# Designing a minibinder against a Bacillaceae DUF86 domain-containing protein

This site asks a binder to handle two kinds of chemistry at once. Exposed hydrophobic side chains sit near acidic residues and open stretches of loop backbone, so a partner has to cover the greasy surface without stranding the polar groups beside it.

The target is a DUF86 domain-containing protein from Bacillaceae: MLYPLDEKKVEEVLQFIEGHVPTLLQMAEAGAAPMEQDVVHRLAVERLIQLLTEAMTDVCALIIDGLMLRDPGSYQDLVEIVTQEGAFPAEYGERLKELVAFRTRLMREYLSVTVPELSDTLRLAGELLPSFTGYVRKFLADELFKENF

The starting design is a helical minibinder of 92 residues: RRLSPEERERVIRRLKTVLEKMRDYRAAGLRDDSPEMFIAYLFLYLNVRALGGDPAAAAAGLDEDEADFFYELVDTGPYAYPRDYVEERLRR

The predicted pose of the binder on its target:
Amino acid sequence: MLYPLDEKKVEEVLQFIEGHVPTLLQMAEAGAAPMEQDVVHRLAVERLIQLLTEAMTDVCALIIDGLMLRDPGSYQDLVEIVTQEGAFPAEYGERLKELVAFRTRLMREYLSVTVPELSDTLRLAGELLPSFTGYVRKFLADELFKENF
Amino acid sequence: RRLSPEERERVIRRLKTVLEKMRDYRAAGLRDDSPEMFIAYLFLYLNVRALGGDPAAAAAGLDEDEADFFYELVDTGPYAYPRDYVEERLRR
């Protein structure tokens, strides 16, 4: 192995994301009403979004470190750098940055987060995250092939 | 290895990033035999190899200041160590 890229750790995080996609999709399909009626459910939605966006950005950070790419200036820049390297289509990468930006709202502005926002973000996550792991695996496979040891 | 024009631009950008980091490492006082510099030399060689392996072909994508520093690293630094490491593994 020529790179300090931790392929095992990347795959572990990708499997974590995949393992939670069914739950994410169920929550997205259930809509806003359970969040309005049940604070435990709403907190579970918030935590899942937080965990999945953390996992997604952790994958991006591992790629950046493992390929010695430019230093990120923000959580959104983690996604931008990896998108610029060809891991994601440009439009997909822009939508991922929107999702990552919401993680900041959950962490820093939690007093003002609303159920409609959570519902919209949950829908966005459900549209994006099922494809995320496939994009990353293909990108890494292509990168290892280019080096052709 | 045939890179698309887009792939080639990405590798050139990575090469420029490695050069910038190596310049910063030297400014911070890191020696060429430090672990950080060895990893940087490894990435330097890998990006040159992705562009065909000839330092001159890789330098064609750099501006004058970048190319001057690149050739200093390739010609006077321990560039041969990561190159030989990679090429030995290719024999296996």

All structures here are predictions, and every verdict on binding is computed from them rather than measured.

At the start, binder helix 1 runs past target Q84, E85 and the loop from M68 to D71. Helices 2 and 5 cover target L2, P4, M68 and F149. Each design carries one swap in the binder and is compared with the running best, initially the starting design.

## Helices 1 and 2

The I12A design is predicted to bind far more weakly. Binder I12 in helix 1 has no consistent contact with the target, yet with alanine the complex can no longer be placed reliably. Contacts do not explain this, though isoleucine may support the binder's own fold.

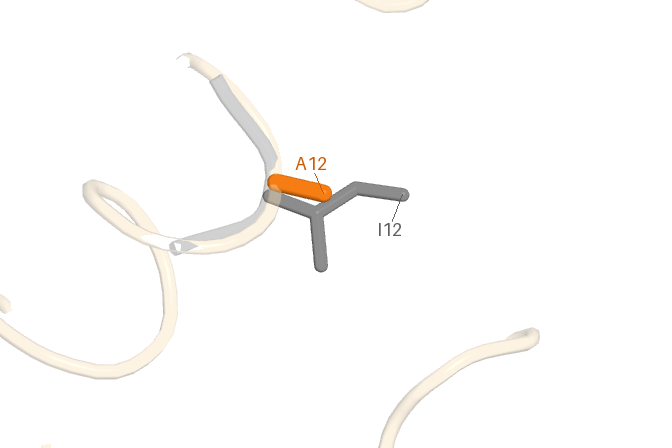
I12A overlaid on the earlier pose, with the old side chain gray and the new one orange; target residues, blue in these close-ups, are too distant to appear. Each close-up shows one of several predicted models, with close polar atoms joined by dashes; the discussion ignores those that don't recur across predictions.

With F43L, the modelled interface deteriorates sharply. The helix 2 phenylalanine rests against target P4, G66, L67 and M68, whereas the leucine variant finds no dependable binding position. Keeping a hydrophobic side chain is evidently not enough, and leucine's branched shape may fit this spot poorly.

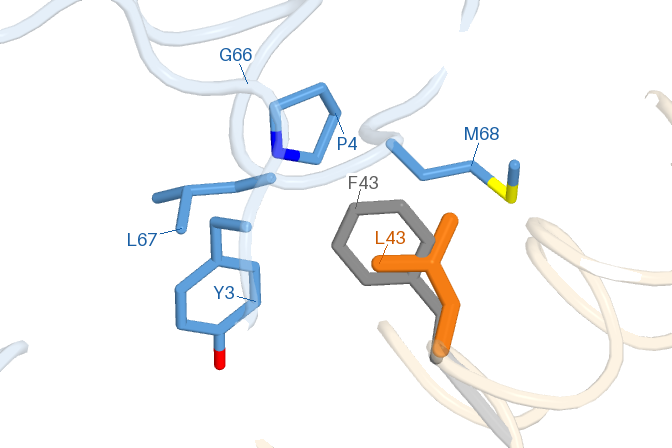
F43L overlaid on the earlier pose, beside target Y3, P4, G66, L67 and M68.

I39V leaves predicted binding about the same. This helix 2 isoleucine only grazes target M68, and valine brushes M1, P4 and M68 just as lightly. The missing methyl group seems to matter little, and the running best keeps I39.

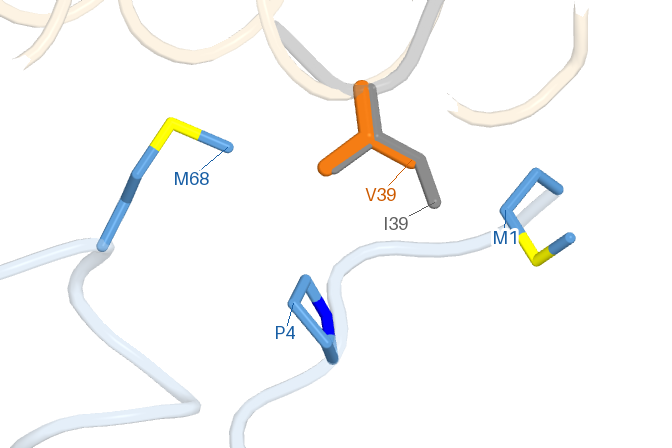
I39V with target M1, P4 and M68.

## Helix 1 and the acidic patch

E7D makes the modelled interface much worse. Binder E7 holds no lasting target contact, but shortening it by a methylene leaves the docking uncertain. Aspartate is less favorable in helices than glutamate, which could contribute; the contacts themselves offer no explanation.

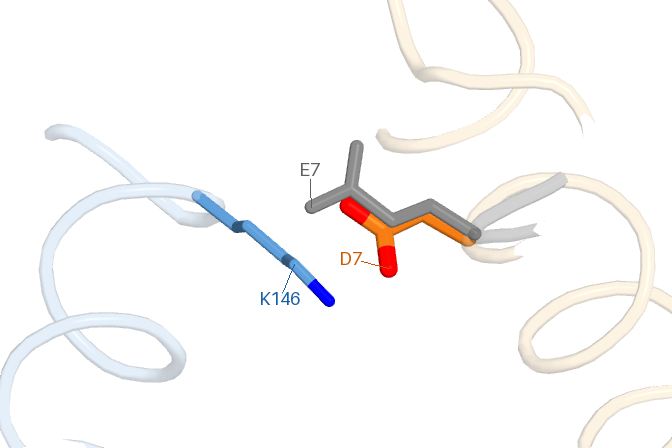
E7D overlaid on the earlier pose, near target K146.

For R10K, predicted binding is far weaker. Binder R10 lies against target E85 and hydrogen-bonds to its backbone. Lysine keeps the charge but yields no reliable complex, suggesting that arginine's reach and flat guanidinium group matter.

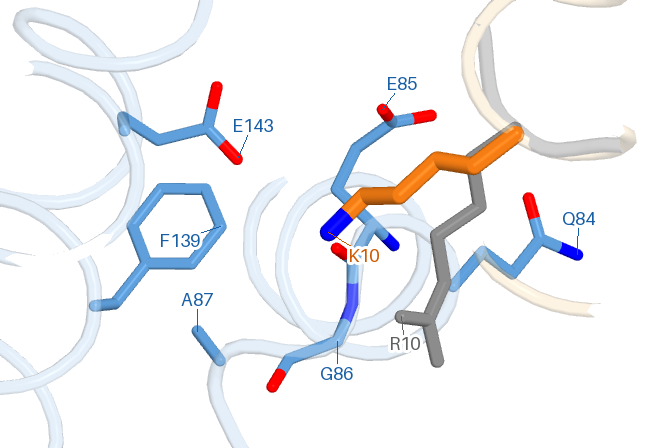
R10K overlaid on the earlier pose, with target Q84, E85, G86, A87, F139 and E143.

The modelled interface deteriorates heavily with R13A. One helical turn beyond R10, this arginine donates a hydrogen bond to the backbone of target Q84. Alanine's side chain cannot do so, which plausibly explains why the binder's placement becomes unclear.

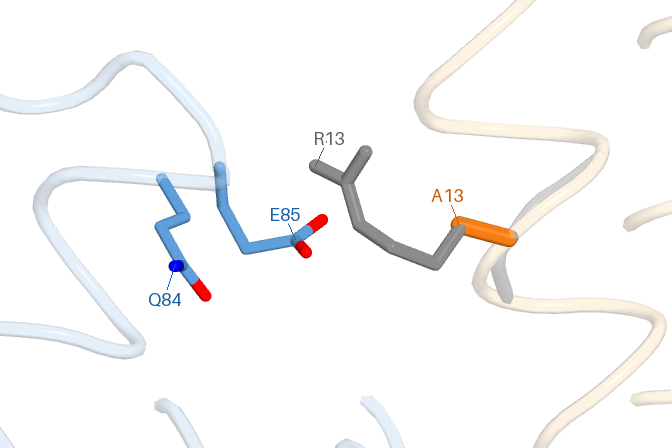
R13A overlaid on the earlier pose, near target Q84 and E85.

R10G is predicted to bind much more weakly. Glycine has no side chain to pack against target E85 or reach its backbone, and it may also loosen the helix. No trustworthy arrangement of the pair emerges.

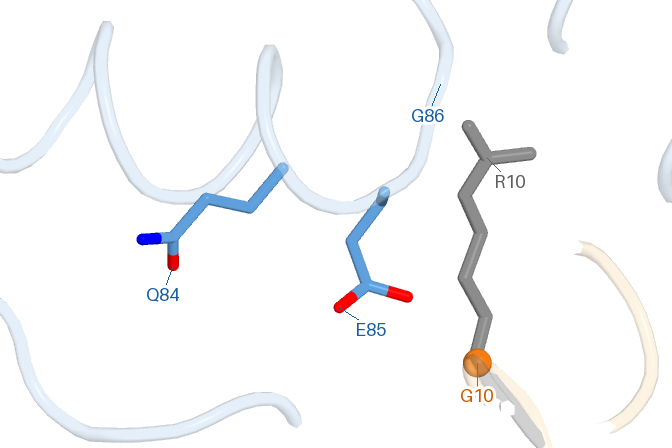
R10G overlaid on the earlier pose, facing target Q84, E85 and G86.

R10E brings a large drop in predicted binding. A carboxylate cannot donate arginine's hydrogen bond and would put negative charge beside target E85. Repulsion may add to the loss of a defined binding mode, although lysine shows that charge is not the whole story.

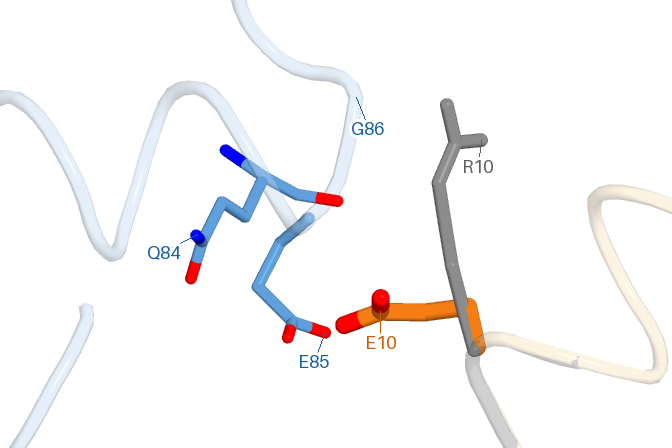
R10E overlaid on the earlier pose, with target Q84, E85 and G86.

With R10Q, the modelled interface deteriorates severely. Glutamine can donate hydrogen bonds, but it is shorter than arginine and neutral, and may not reach the target E85 backbone. The docking is again unresolved, and the starting design remains the running best.

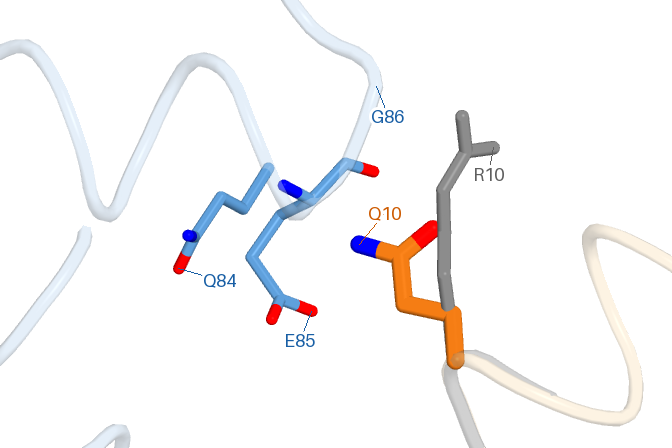
R10Q overlaid on the earlier pose, beside target Q84, E85 and G86.

## Helix 2 at the target's C-terminal end

R49L is predicted to bind more tightly. Binder R49 makes only glancing contact with target N148, while leucine settles against it. A compact nonpolar side chain probably fits here more easily than a long, charged one that prefers water. The swap enters the running best.

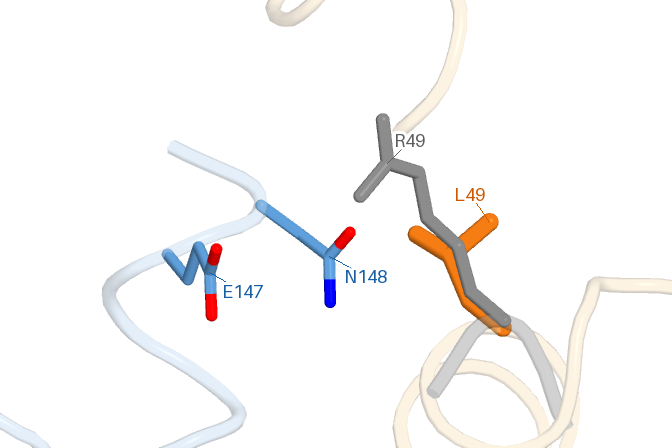
R49L with target E147 and N148.

## Helix 1 opposite target E85

On this background, R10V is predicted to bind far more weakly. Valine is short and nonpolar, unable to reproduce arginine's hydrogen bond to the target E85 backbone, and the complex has no credible placement. Like the other swaps here, it points to a need for arginine's combination of length, charge and hydrogen-bond donors.

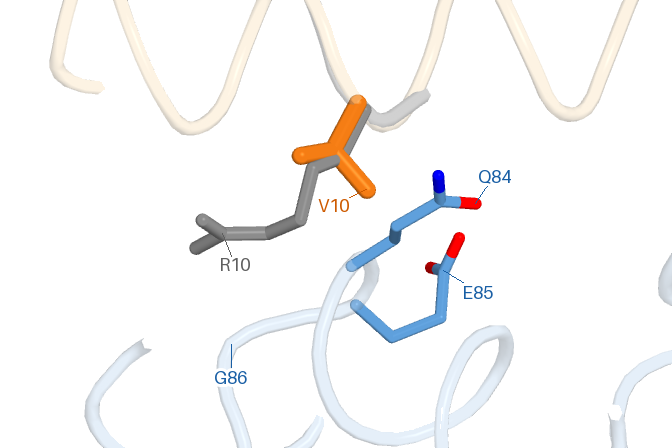
R10V overlaid on the earlier pose, near target Q84, E85 and G86.

## Along helix 2

The modelled interface improves with I39D. Aspartate, like isoleucine, only skims target M68, and elsewhere binder R89 loses its packing against target L2. These contacts do not account for the gain. A small charged residue may simply suit a position at the rim, and the running best now carries R49L and I39D.

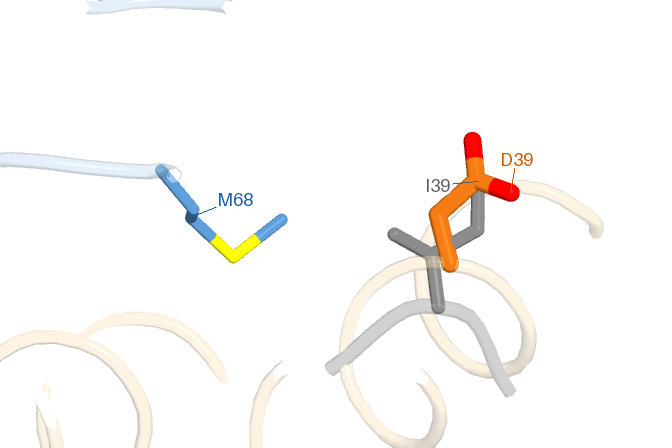
I39D beside target M68.

D39Y is predicted to bind more weakly. Despite its size, tyrosine gets no more than a light touch of target M68, and a new contact between binder L3 and target L144 does not offset the loss. Extra hydrophobic surface appears to earn nothing at this position, so D39 stays.

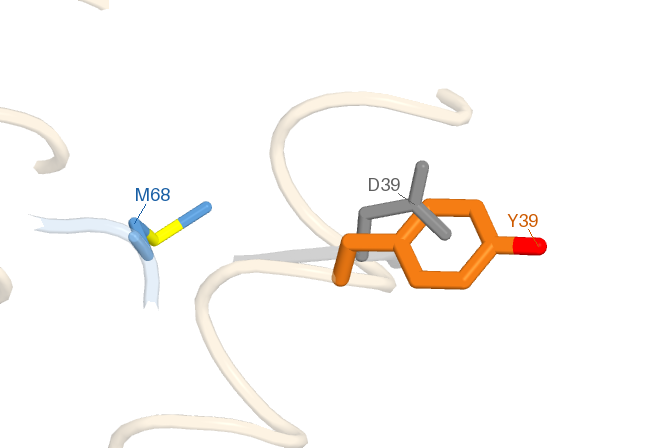
D39Y beside target M68.

With A50I, the modelled interface is essentially unchanged in quality. Binder A50 lies at the fringe of target L144, F145 and N148, whereas isoleucine packs against L2 and Y3. The larger side chain finds different partners without a net benefit, and the swap is not carried forward.

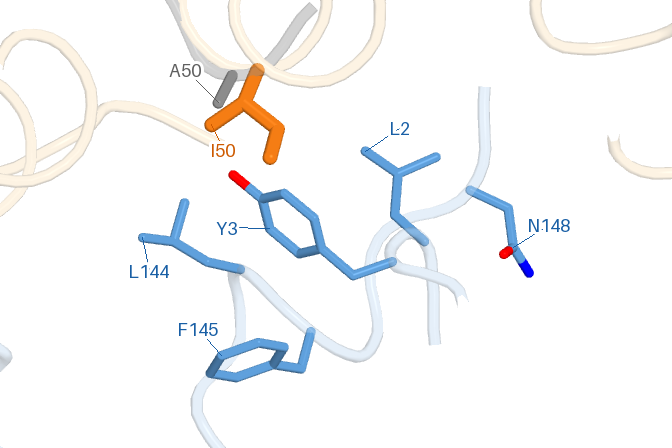
A50I with target L2, Y3, L144, F145 and N148.

L49F makes the modelled interface deteriorate sharply. In the running best, L49 packs against target N148 and also hydrogen-bonds to it through the binder's backbone. With phenylalanine, the binder's position becomes uncertain. The rigid ring may be too bulky for that close approach, so the benefit of leucine probably depends on shape as well as hydrophobicity.

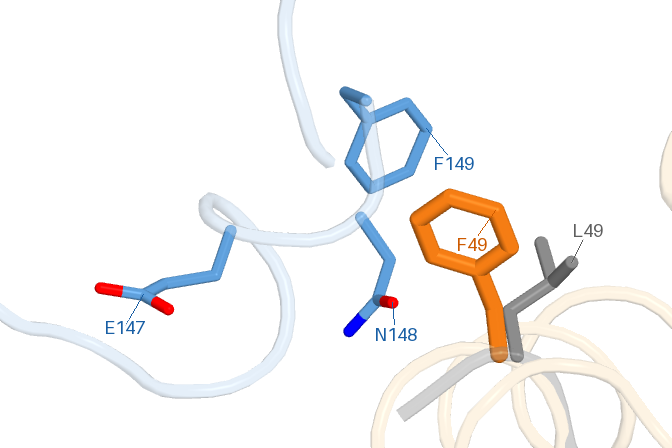
L49F overlaid on the earlier pose, near target E147, N148 and F149.

The F43N design is predicted to bind more tightly. In the running best, F43 covers target P4, G66, L67, M68 and F145. Asparagine keeps the packing on P4, L67 and M68, gives up F145, adds Y3 and hydrogen-bonds to the G66 backbone.

That bond is a plausible source of the gain, since neither phenylalanine nor leucine can make it with its side chain, although leucine was tried on an earlier background. The surroundings shift too. Binder Y25 now packs against target M68 and binder D39 against P4, while binder T17 leaves target R70 and binder E7 comes near the like-charged E143. The swap joins the running best.

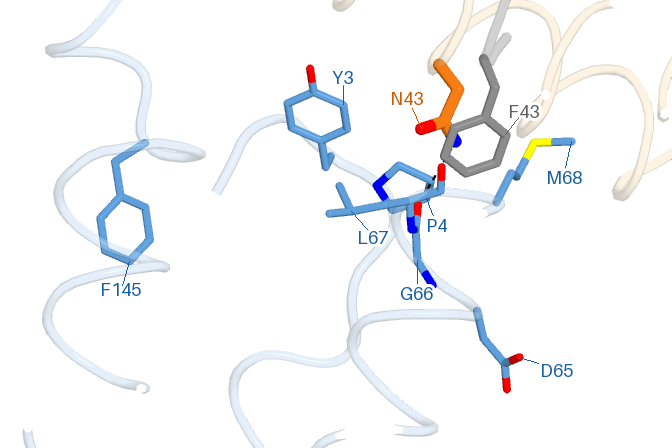
F43N with target Y3, P4, D65, G66, L67, M68 and F145.

## The whole interface

The best design overall combines I39D, F43N and R49L, all in helix 2. It is predicted to bind far more tightly than the starting design, and its interface is modelled with confidence.

Its sequence is: RRLSPEERERVIRRLKTVLEKMRDYRAAGLRDDSPEMFDAYLNLYLNVLALGGDPAAAAAGLDEDEADFFYELVDTGPYAYPRDYVEERLRR

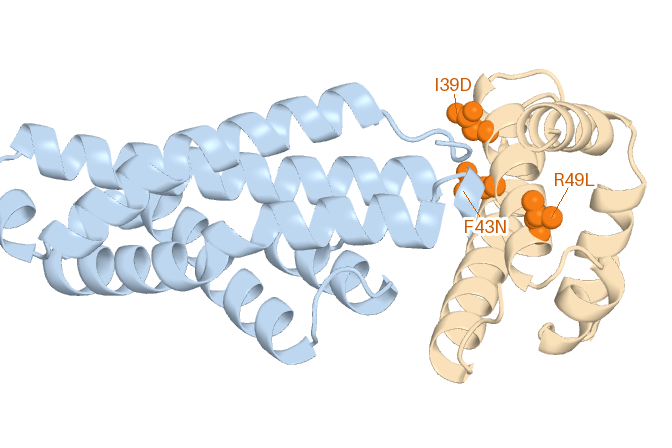
The final complex, with the target pale blue, the binder pale orange and the side chains that differ from the start as orange spheres.

The predictions favor arginines on helix 1 facing target Q84 and E85. Binder R10 and R13 hydrogen-bond to the backbone there, and R13 and R14 form salt bridges with E85. Further along, binder K21 pairs with target D71, while V18, K21, Y25 and A40 surround target M68. These latter contacts appear in the model but are not tested by swaps.

On helix 2, the predictions favor asparagine at 43, where it both packs and bonds to the target G66 backbone, and aspartate at the peripheral position 39. Position 49 does best with a medium-sized aliphatic residue: in the final model L49 joins binder A50 and L90 against target F149.

The models argue against replacing R10, even with lysine, against alanine at 13, against leucine at 43 and against aromatic rings at 39 or 49. Added bulk at 50 brings no predicted gain. I12 and E7 are also best kept, because even residues without a steady target contact can decide whether the modelled complex holds together.